# Tuning a minibinder against an OmpH family protein

The target was an OmpH family outer membrane protein from Phaeodactylibacter, or possibly one domain of it. Its binding site was largely helical, mixing hydrophobic side chains with charged and polar ones.

Target sequence: MRIRLGTFIAVAIALACAPIDNRQPPGSEDVFAVRDSIRNVLLLRLGEAKQAINRRSEMLERKAYSVGSREAKALRAEAAQLEKYYQQLNARSQVLEQDSILGQWFSQQGALEVELLEVSQALGQPF

Starting 76-residue minibinder: SFAEELLELHQEFSEVRREVAREAESEEDLDEFFEIQDEFGERFEEALLAIDEDQLDILEEMIERLEELLEKIRSQ

Backbone model:
Amino acid sequence: MRIRLGTFIAVAIALACAPIDNRQPPGSEDVFAVRDSIRNVLLLRLGEAKQAINRRSEMLERKAYSVGSREAKALRAEAAQLEKYYQQLNARSQVLEQDSILGQWFSQQGALEVELLEVSQALGQPF
Amino acid sequence: SFAEELLELHQEFSEVRREVAREAESEEDLDEFFEIQDEFGERFEEALLAIDEDQLDILEEMIERLEELLEKIRSQ
């Protein structure tokens, strides 16, 4: 029993280390790895920004129930703007999650950075 | 490795970018910031597709440009 487990593990490791698909140029594998790493960082940043929006929106909702109608209107206006930001960032997350690793999301980073900047300024914290 | 160097430059740029984004107030500074950001993105993609070490030097120069913009903003 114990000998079979050791043999089984050694065979599995040898098969896992075999370079079966090593026909791609080394540059292509680096391109995939770099783009994937950047995509994952962007998704993390988008998630953090969306979470921060949710926290602010919950605070605004609670405060709106405890203030006069003029101040409540201002809080609701801020919440509406935050909801627009949330929908924009969520759309970006969906594109990054669904698009291919070589898709056009990579060229859209400039627009994404503008959207993150707007949220950063609205919330007073970096993303 | 080349990929690791590219990712390090990307992260370094992003760190300076965040400081510029937090501190920039004038339309002129924001316009310069967006120009540098757009050019960095184009140069980064070229470096990634070409796997060319000369492009790493260009990316480092772009980071220096962004740091200079940040210093300018802070001196106002």
């Amino acid at each position: 029993m114990r000998i079979r487990l050791g043999t089984f593990i050694a065979v599995a490791i040898a098969l896992a280390c075999a370079p079966i698909d090593n026909r791609q140029p080394p540059g292509s594998e680096d391109v995939f790895a770099v783009r994937d790493s950047i995509r994952n960082v962007l998704l993390l940043r988008l998630g953090e920004a969306k979470q921060a929006i949710n926290r602010r929106s919950e605070m605004l909702e609670r405060k709106a129930y405890s203030v006069g109608s003029r101040e409540a209107k201002a809080l609701r206006a801020e919440a509406a703007q935050l909801e627009k930001y949330y929908q924009q960032l969520n759309a970006r997350s969906q594109v990054l999650e669904q698009d291919s690793i070589l898709g056009q999301w990579f060229s859209q980073q400039g627009a994404l950075e503008v959207e993150l900047l707007e949220v950063s300024q609205a919330l007073g914290q970096p993303f | 490795s080349f990929a690791e160097e590219l990712l390090e430059l990307h992260q370094e740029f992003s760190e300076v970018r965040r400081e510029v984004a937090r501190e920039a107030e004038s339309e002129e500074d924001l316009d310069e910031f967006f120009e540098i950001q757009d050019e960095f993105g184009e140069r980064f993609e070229e470096a990634l597709l070409a796997i060319d070490e000369d492009q790493l030097d260009i990316l480092e120069e772009m980071i220096e440009r962004l740091e200079e913009l940040l210093e300018k903003i802070r001196s106002q």

Every structure and outcome here was computed; none was measured.

Initially, binder Leu7, His10, Phe44 and Leu48 covered a hydrophobic patch formed by target Val31, Val34, Ile38 and Phe106. Further along, binder Arg17 formed a salt bridge with target Glu113. Each variant was built on the current lead, the best design up to that point.

## A3L/L7A

This variant was predicted to be a far weaker binder than the starting design. Binder Ala3 had touched target Asp30, and Leu7 had rested on target Val34 and Ile38. No reliable pose emerged, but trimming leucine to a methyl group plausibly left that patch uncovered.

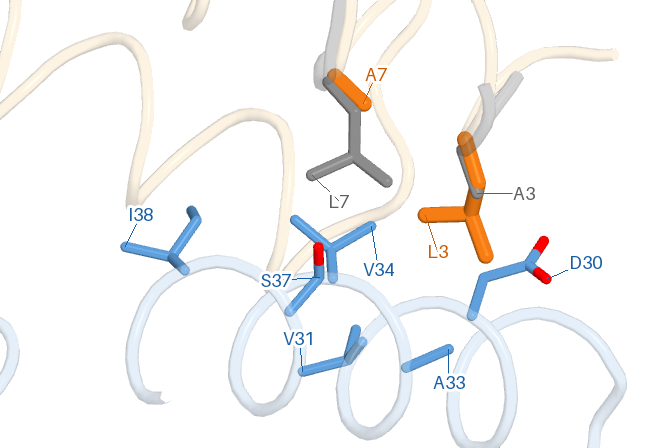
A3L/L7A on the earlier pose near target Asp30, Val34 and Ile38, with old side chains gray, new ones orange and target residues blue. In every panel, a dashed line is a polar contact in that particular model; the text counts only contacts that most of the models share.

## L7F/R18N/E45M

Predicted affinity declined from the current lead. Binder Leu7 had contacted target Val34 and Ile38, Arg18 had neighbored target Arg45, and Glu45 had touched target Phe106. Phenylalanine may have been too bulky, but the uncertain pose left the cause open.

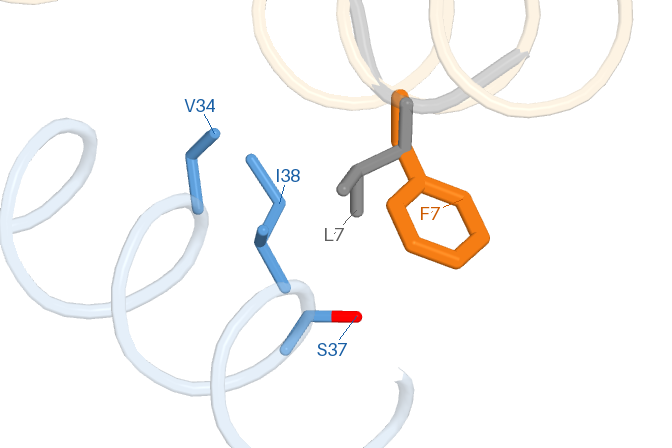
L7F on the earlier pose beside target Val34, Ser37 and Ile38.

## A3L/F33T

This pair seemed binding-neutral in the model and was not kept. Binder Leu3 reached beyond target Asp30 to Pro26 and Val34, while Thr33 gave up a marginal contact with target Leu117. In the shifted pose, binder Phe44 left target Val34, perhaps cancelling the gains.

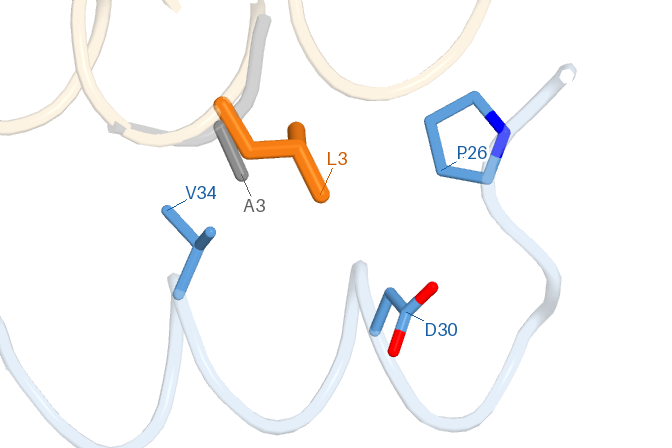
A3L near target Pro26, Asp30 and Val34, with the old binder overlaid on the new pose.

## L7P/D38P/L48V

In simulations, this variant was predicted to bind far less favorably than the current lead. Its placement was unresolved. Proline lacks a backbone amide hydrogen and probably disrupted both interface helices, while valine shortened binder Leu48, which had met target Val31, Val34 and Arg35.

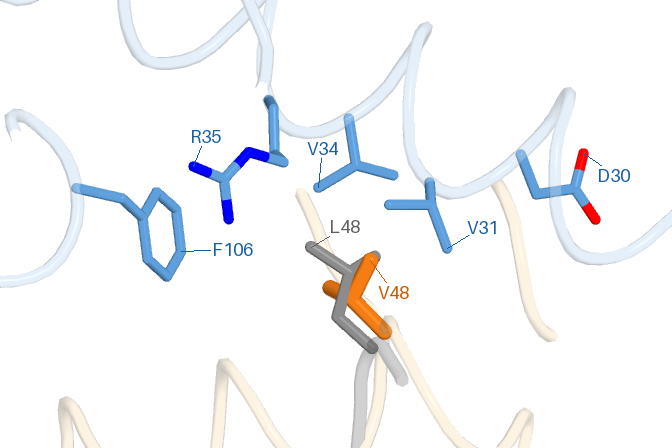
L48V on the earlier pose near target Val31, Val34 and Arg35.

## H10I/F44M/L48V

The binder's predicted hold was weaker. All three original residues had covered the target's hydrophobic patch. Removing two rings and shortening a leucine may have loosened the fit, though no dependable pose confirmed this.

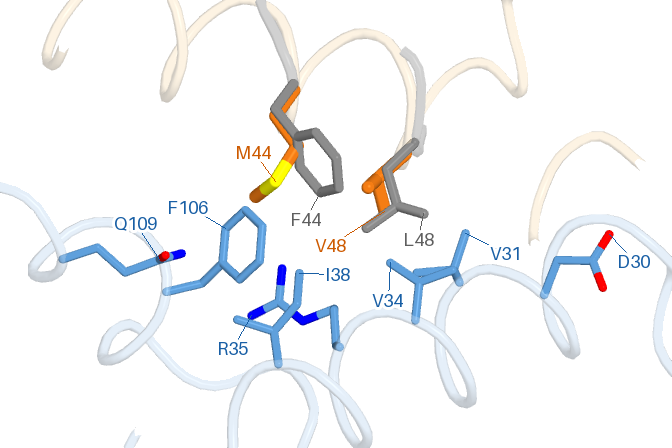
F44M/L48V on the earlier pose facing target Val34, Ile38 and Phe106.

## R17H/R18D

This form was predicted to grip less tightly. Binder Arg17 had paired with target Glu113 and hydrogen-bonded to the target's Phe127 backbone. Easing repulsion from target Arg45 apparently did not repay the loss of both arginines, although the new contacts were uncertain.

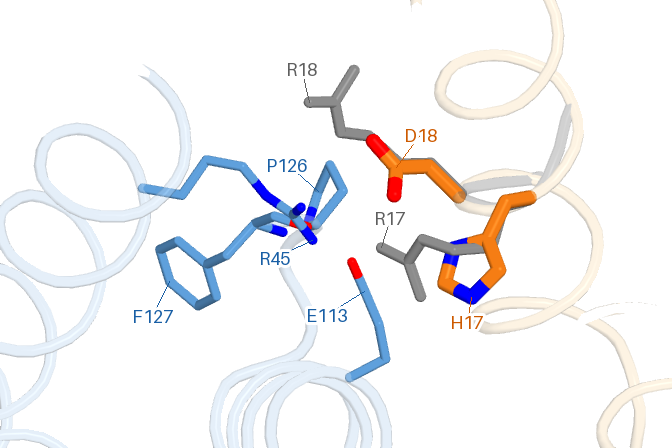
R17H/R18D on the earlier pose near target Arg45, Glu113 and Phe127.

## Q37N/L49E

This variant was predicted to be a far stronger binder and became the current lead. Binder Gln37 had leaned on target Glu113, whereas the shorter Asn37 hydrogen-bonded to the backbone of target Ser107 and Gly110. Binder Glu49 only grazed target Ile101. As the pose shifted, binder Arg18 took over the salt bridge from Arg17. The backbone bonds were a likely source of the gain, but neither substitution was tested alone.

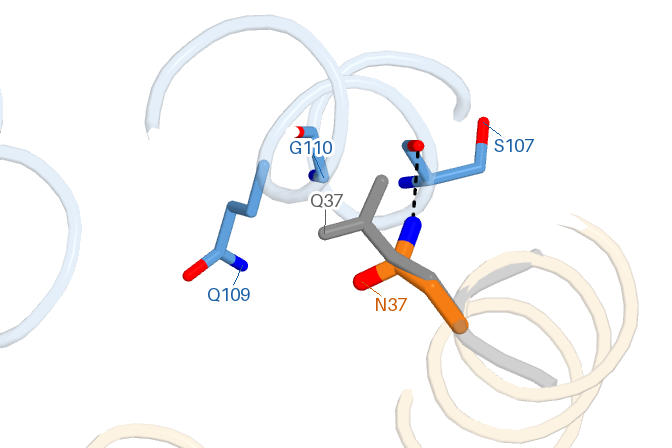
Q37N near target Ser107, Gln109 and Gly110, with the old binder overlaid on the new pose.

## H10R/R22M

Computed affinity fell steeply from the current lead. Binder Arg10 retained histidine's contacts with target Ile38 and Gln109, while position 22 moved from target Leu117 to Gly124, Gln125 and Pro126. Binder Arg17 left target Gln109, reclaimed the salt bridge from Arg18 and approached target Arg45. This rearrangement, which brought like charges together, may have been costly.

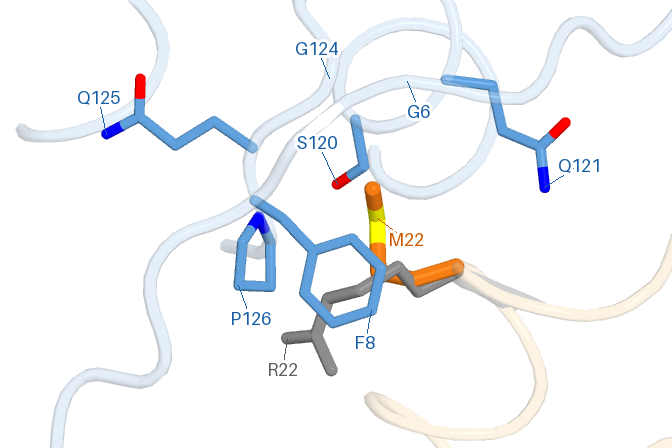
R22M near target Gly124, Gln125 and Pro126, with the old binder overlaid on the new pose.

## R17Y/E45W/I51M

These substitutions seemed to hurt modelled binding severely. Binder Arg17 had hydrogen-bonded to target Gln109, Glu45 had lain against target Gly103 and Phe106, and Ile51 had touched target Val31. Large rings may have fitted the two polar positions poorly, but no trustworthy pose was available.

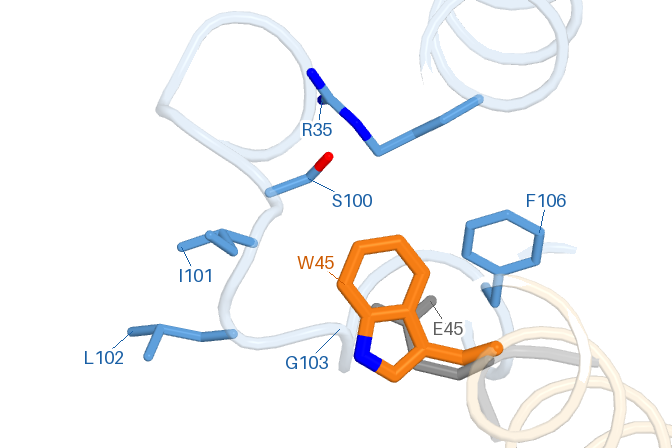
E45W on the earlier pose near target Leu102, Gly103 and Phe106.

## L7I/H10Y

The modelled complex was far less favorable than the current lead's. Binder Ile7 traded target Ile38 for Ser37, and Tyr10 kept target Ile38 but lost the hydrogen bond to Gln109. Binder Arg17 again left target Gln109 and neared Arg45, suggesting that the bonds to this glutamine mattered.

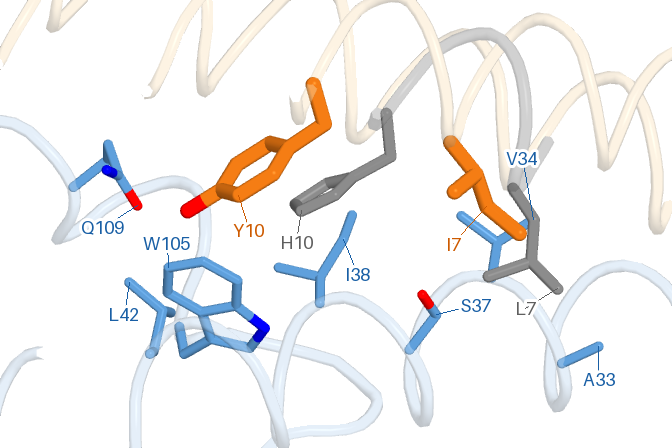
L7I/H10Y near target Val34, Ile38 and Gln109, with the old binder overlaid on the new pose.

## N37V/I51L

The computed hold was much weaker. No pose was convincing, but valine's side chain could not have reproduced binder Asn37's hydrogen bonds to the target backbone. Any effect of altering binder Ile51, beside target Val31, could not be separated.

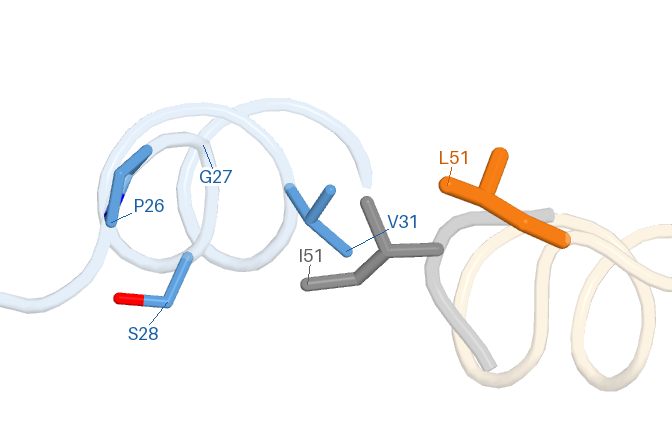
I51L on the earlier pose near target Pro26 and Val31.

## A3H/G41N/F44Y

This form was expected to grip far less tightly. Binder Gly41 had skimmed target Phe106 and Ser107, while Phe44 had occupied the hydrophobic patch. Added bulk and polarity may have spoiled that close fit, though the pose was doubtful and A3H could also have contributed.

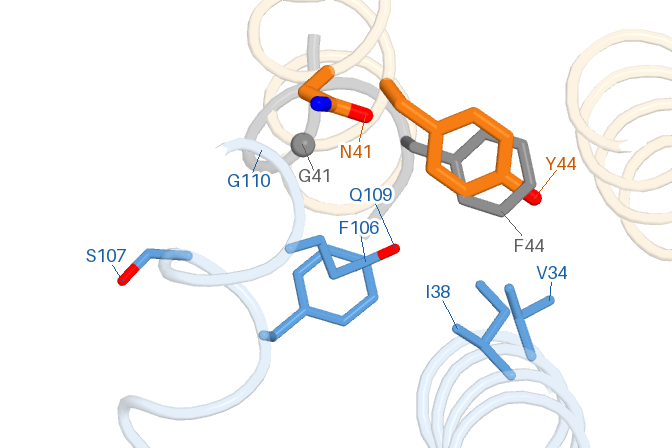
G41N/F44Y near target Ile38, Phe106 and Ser107.

## R22Q/N37D

This variant was a stronger binder in the prediction and became the current lead. Binder Gln22 still touched target Leu117, and Asp37 kept the backbone bond to target Gly110 while losing that to Ser107. A shift brought binder Arg17 against target Gly110 and binder Ala21 against target Glu113. That packing may have helped, but the substituted residues' own contacts did not explain the gain.

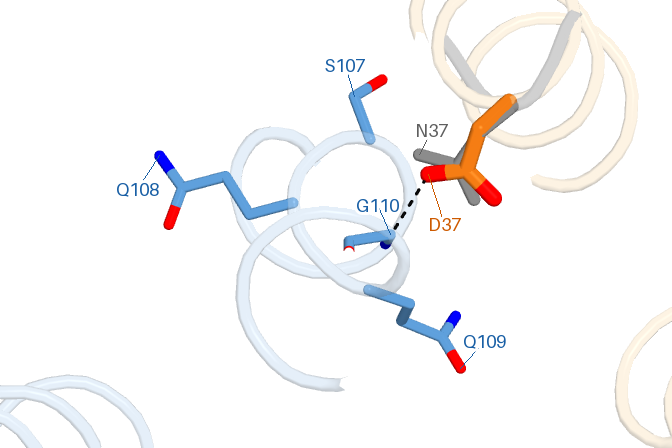
N37D near target Ser107 and Gly110, with the old binder overlaid on the new pose.

## L7I/E60K

Predicted affinity dropped below the current lead's. Binder Ile7 kept target Val34 but again lost Ile38, while binder position 60, on the third helix, made no lasting contact either way. Isoleucine, which branches nearer the backbone, probably fitted less well than leucine.

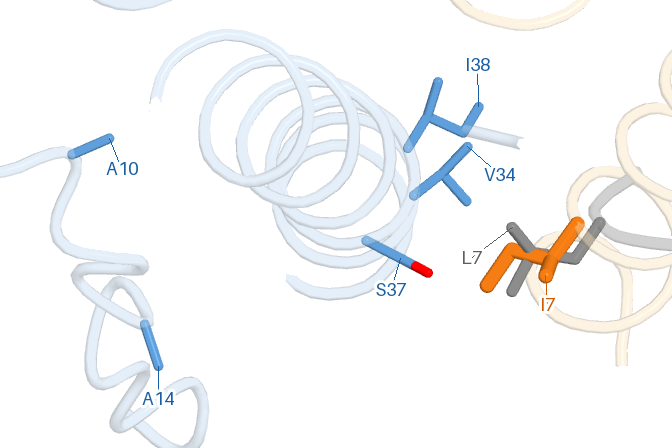
L7I beside target Val34, Ser37 and Ile38.

## H10Y/F33K/E60K

This combination appeared to hurt predicted binding greatly. Binder His10 had engaged target Ile38 and Gln109, and Phe33 had covered target Gly110. The pose was uncertain, but tyrosine may again have broken the hydrogen bond, and lysine offered no flat ring to lay over the glycine.

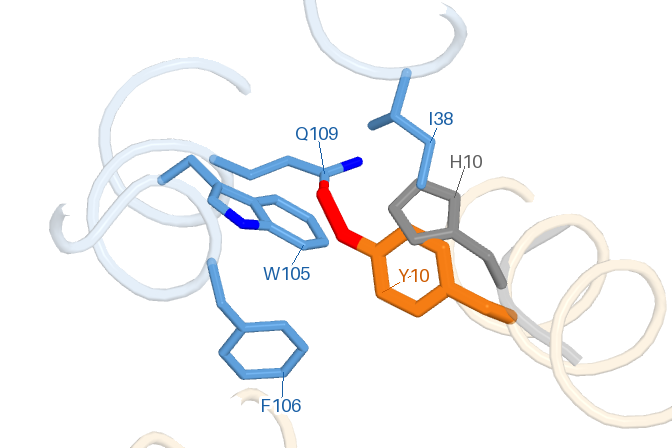
H10Y near target Ile38, Trp105 and Gln109.

## A21V/E45Q/A50N

In simulations, this variant was predicted to bind more favorably and became the current lead. Binder Val21 extended alanine's contact with target Glu113 to hydrophobic Val114 and Leu117. Binder Gln45 left target Phe106 for Gly103 and hydrogen-bonded to the target's Leu102 backbone, plausibly using the donor that glutamate lacked. Binder Asn50 made no lasting contact, and Leu7 lost target Val34. Either the added packing or the new bond could have driven the gain.

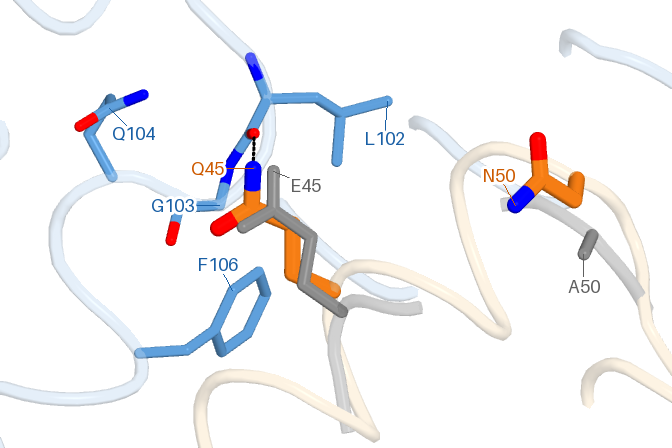
E45Q/A50N with target Leu102, Gly103 and Phe106.

## A3L/R18K

The predicted hold was essentially unchanged, so the current lead stayed. Binder Leu3 added target Val34, while binder Phe44 and Ile51 lost target Val34 and Val31, respectively. Binder Lys18 still touched target Glu113 but lost the salt bridge, suggesting that this bridge was dispensable or its loss was offset.

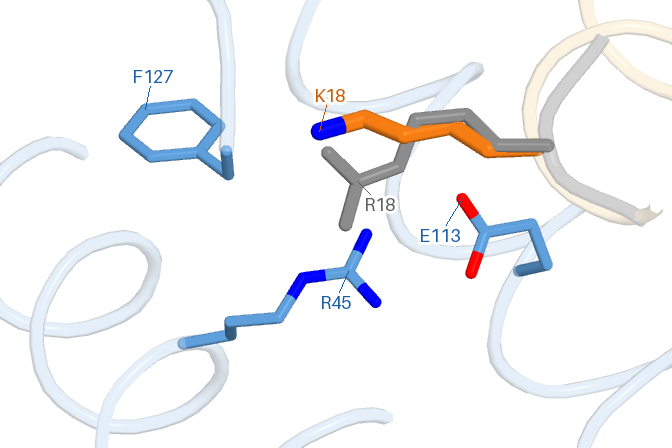
R18K near target Arg45, Glu113 and Phe127.

## The final design: A21V/R22Q/Q37D/E45Q/L49E/A50N

The best design came from A21V/E45Q/A50N, added to Q37N/L49E and R22Q/N37D. It had a confidently modelled interface and was predicted to bind far better than the start.

Final sequence: SFAEELLELHQEFSEVRREVVQEAESEEDLDEFFEIDDEFGERFQEALENIDEDQLDILEEMIERLEELLEKIRSQ

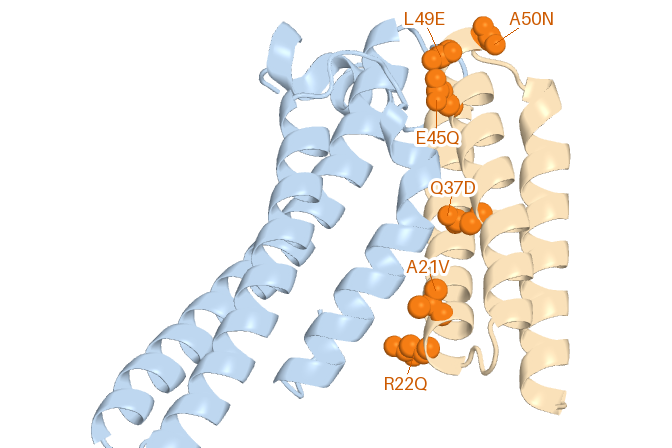
The final complex, with the target pale blue, the binder pale orange and side chains that differ from the start as orange spheres.

## What this target wants from a binder

The predictions favored keeping binder Leu7, Phe44 and Leu48 over the hydrophobic patch of target Val31, Val34, Ile38 and Phe106. Beside it, they favored binder His10 and Arg17 hydrogen-bonding to target Gln109, with arginine or lysine at binder position 18 against target Glu113.

Predicted gains came with polar side chains that reached the target backbone: a short asparagine or aspartate at binder position 37 for target Gly110, and glutamine at position 45 for target Leu102. A small hydrophobic valine at binder position 21 also suited target Val114 and Leu117. Because substitutions came in groups, these individual preferences remained inferences.

The predictions disfavored variants that put prolines in the interface helices, reshaped binder Leu7, shortened Leu48, enlarged His10, added polar bulk at positions 41 and 44, or left position 37 unable to hydrogen-bond.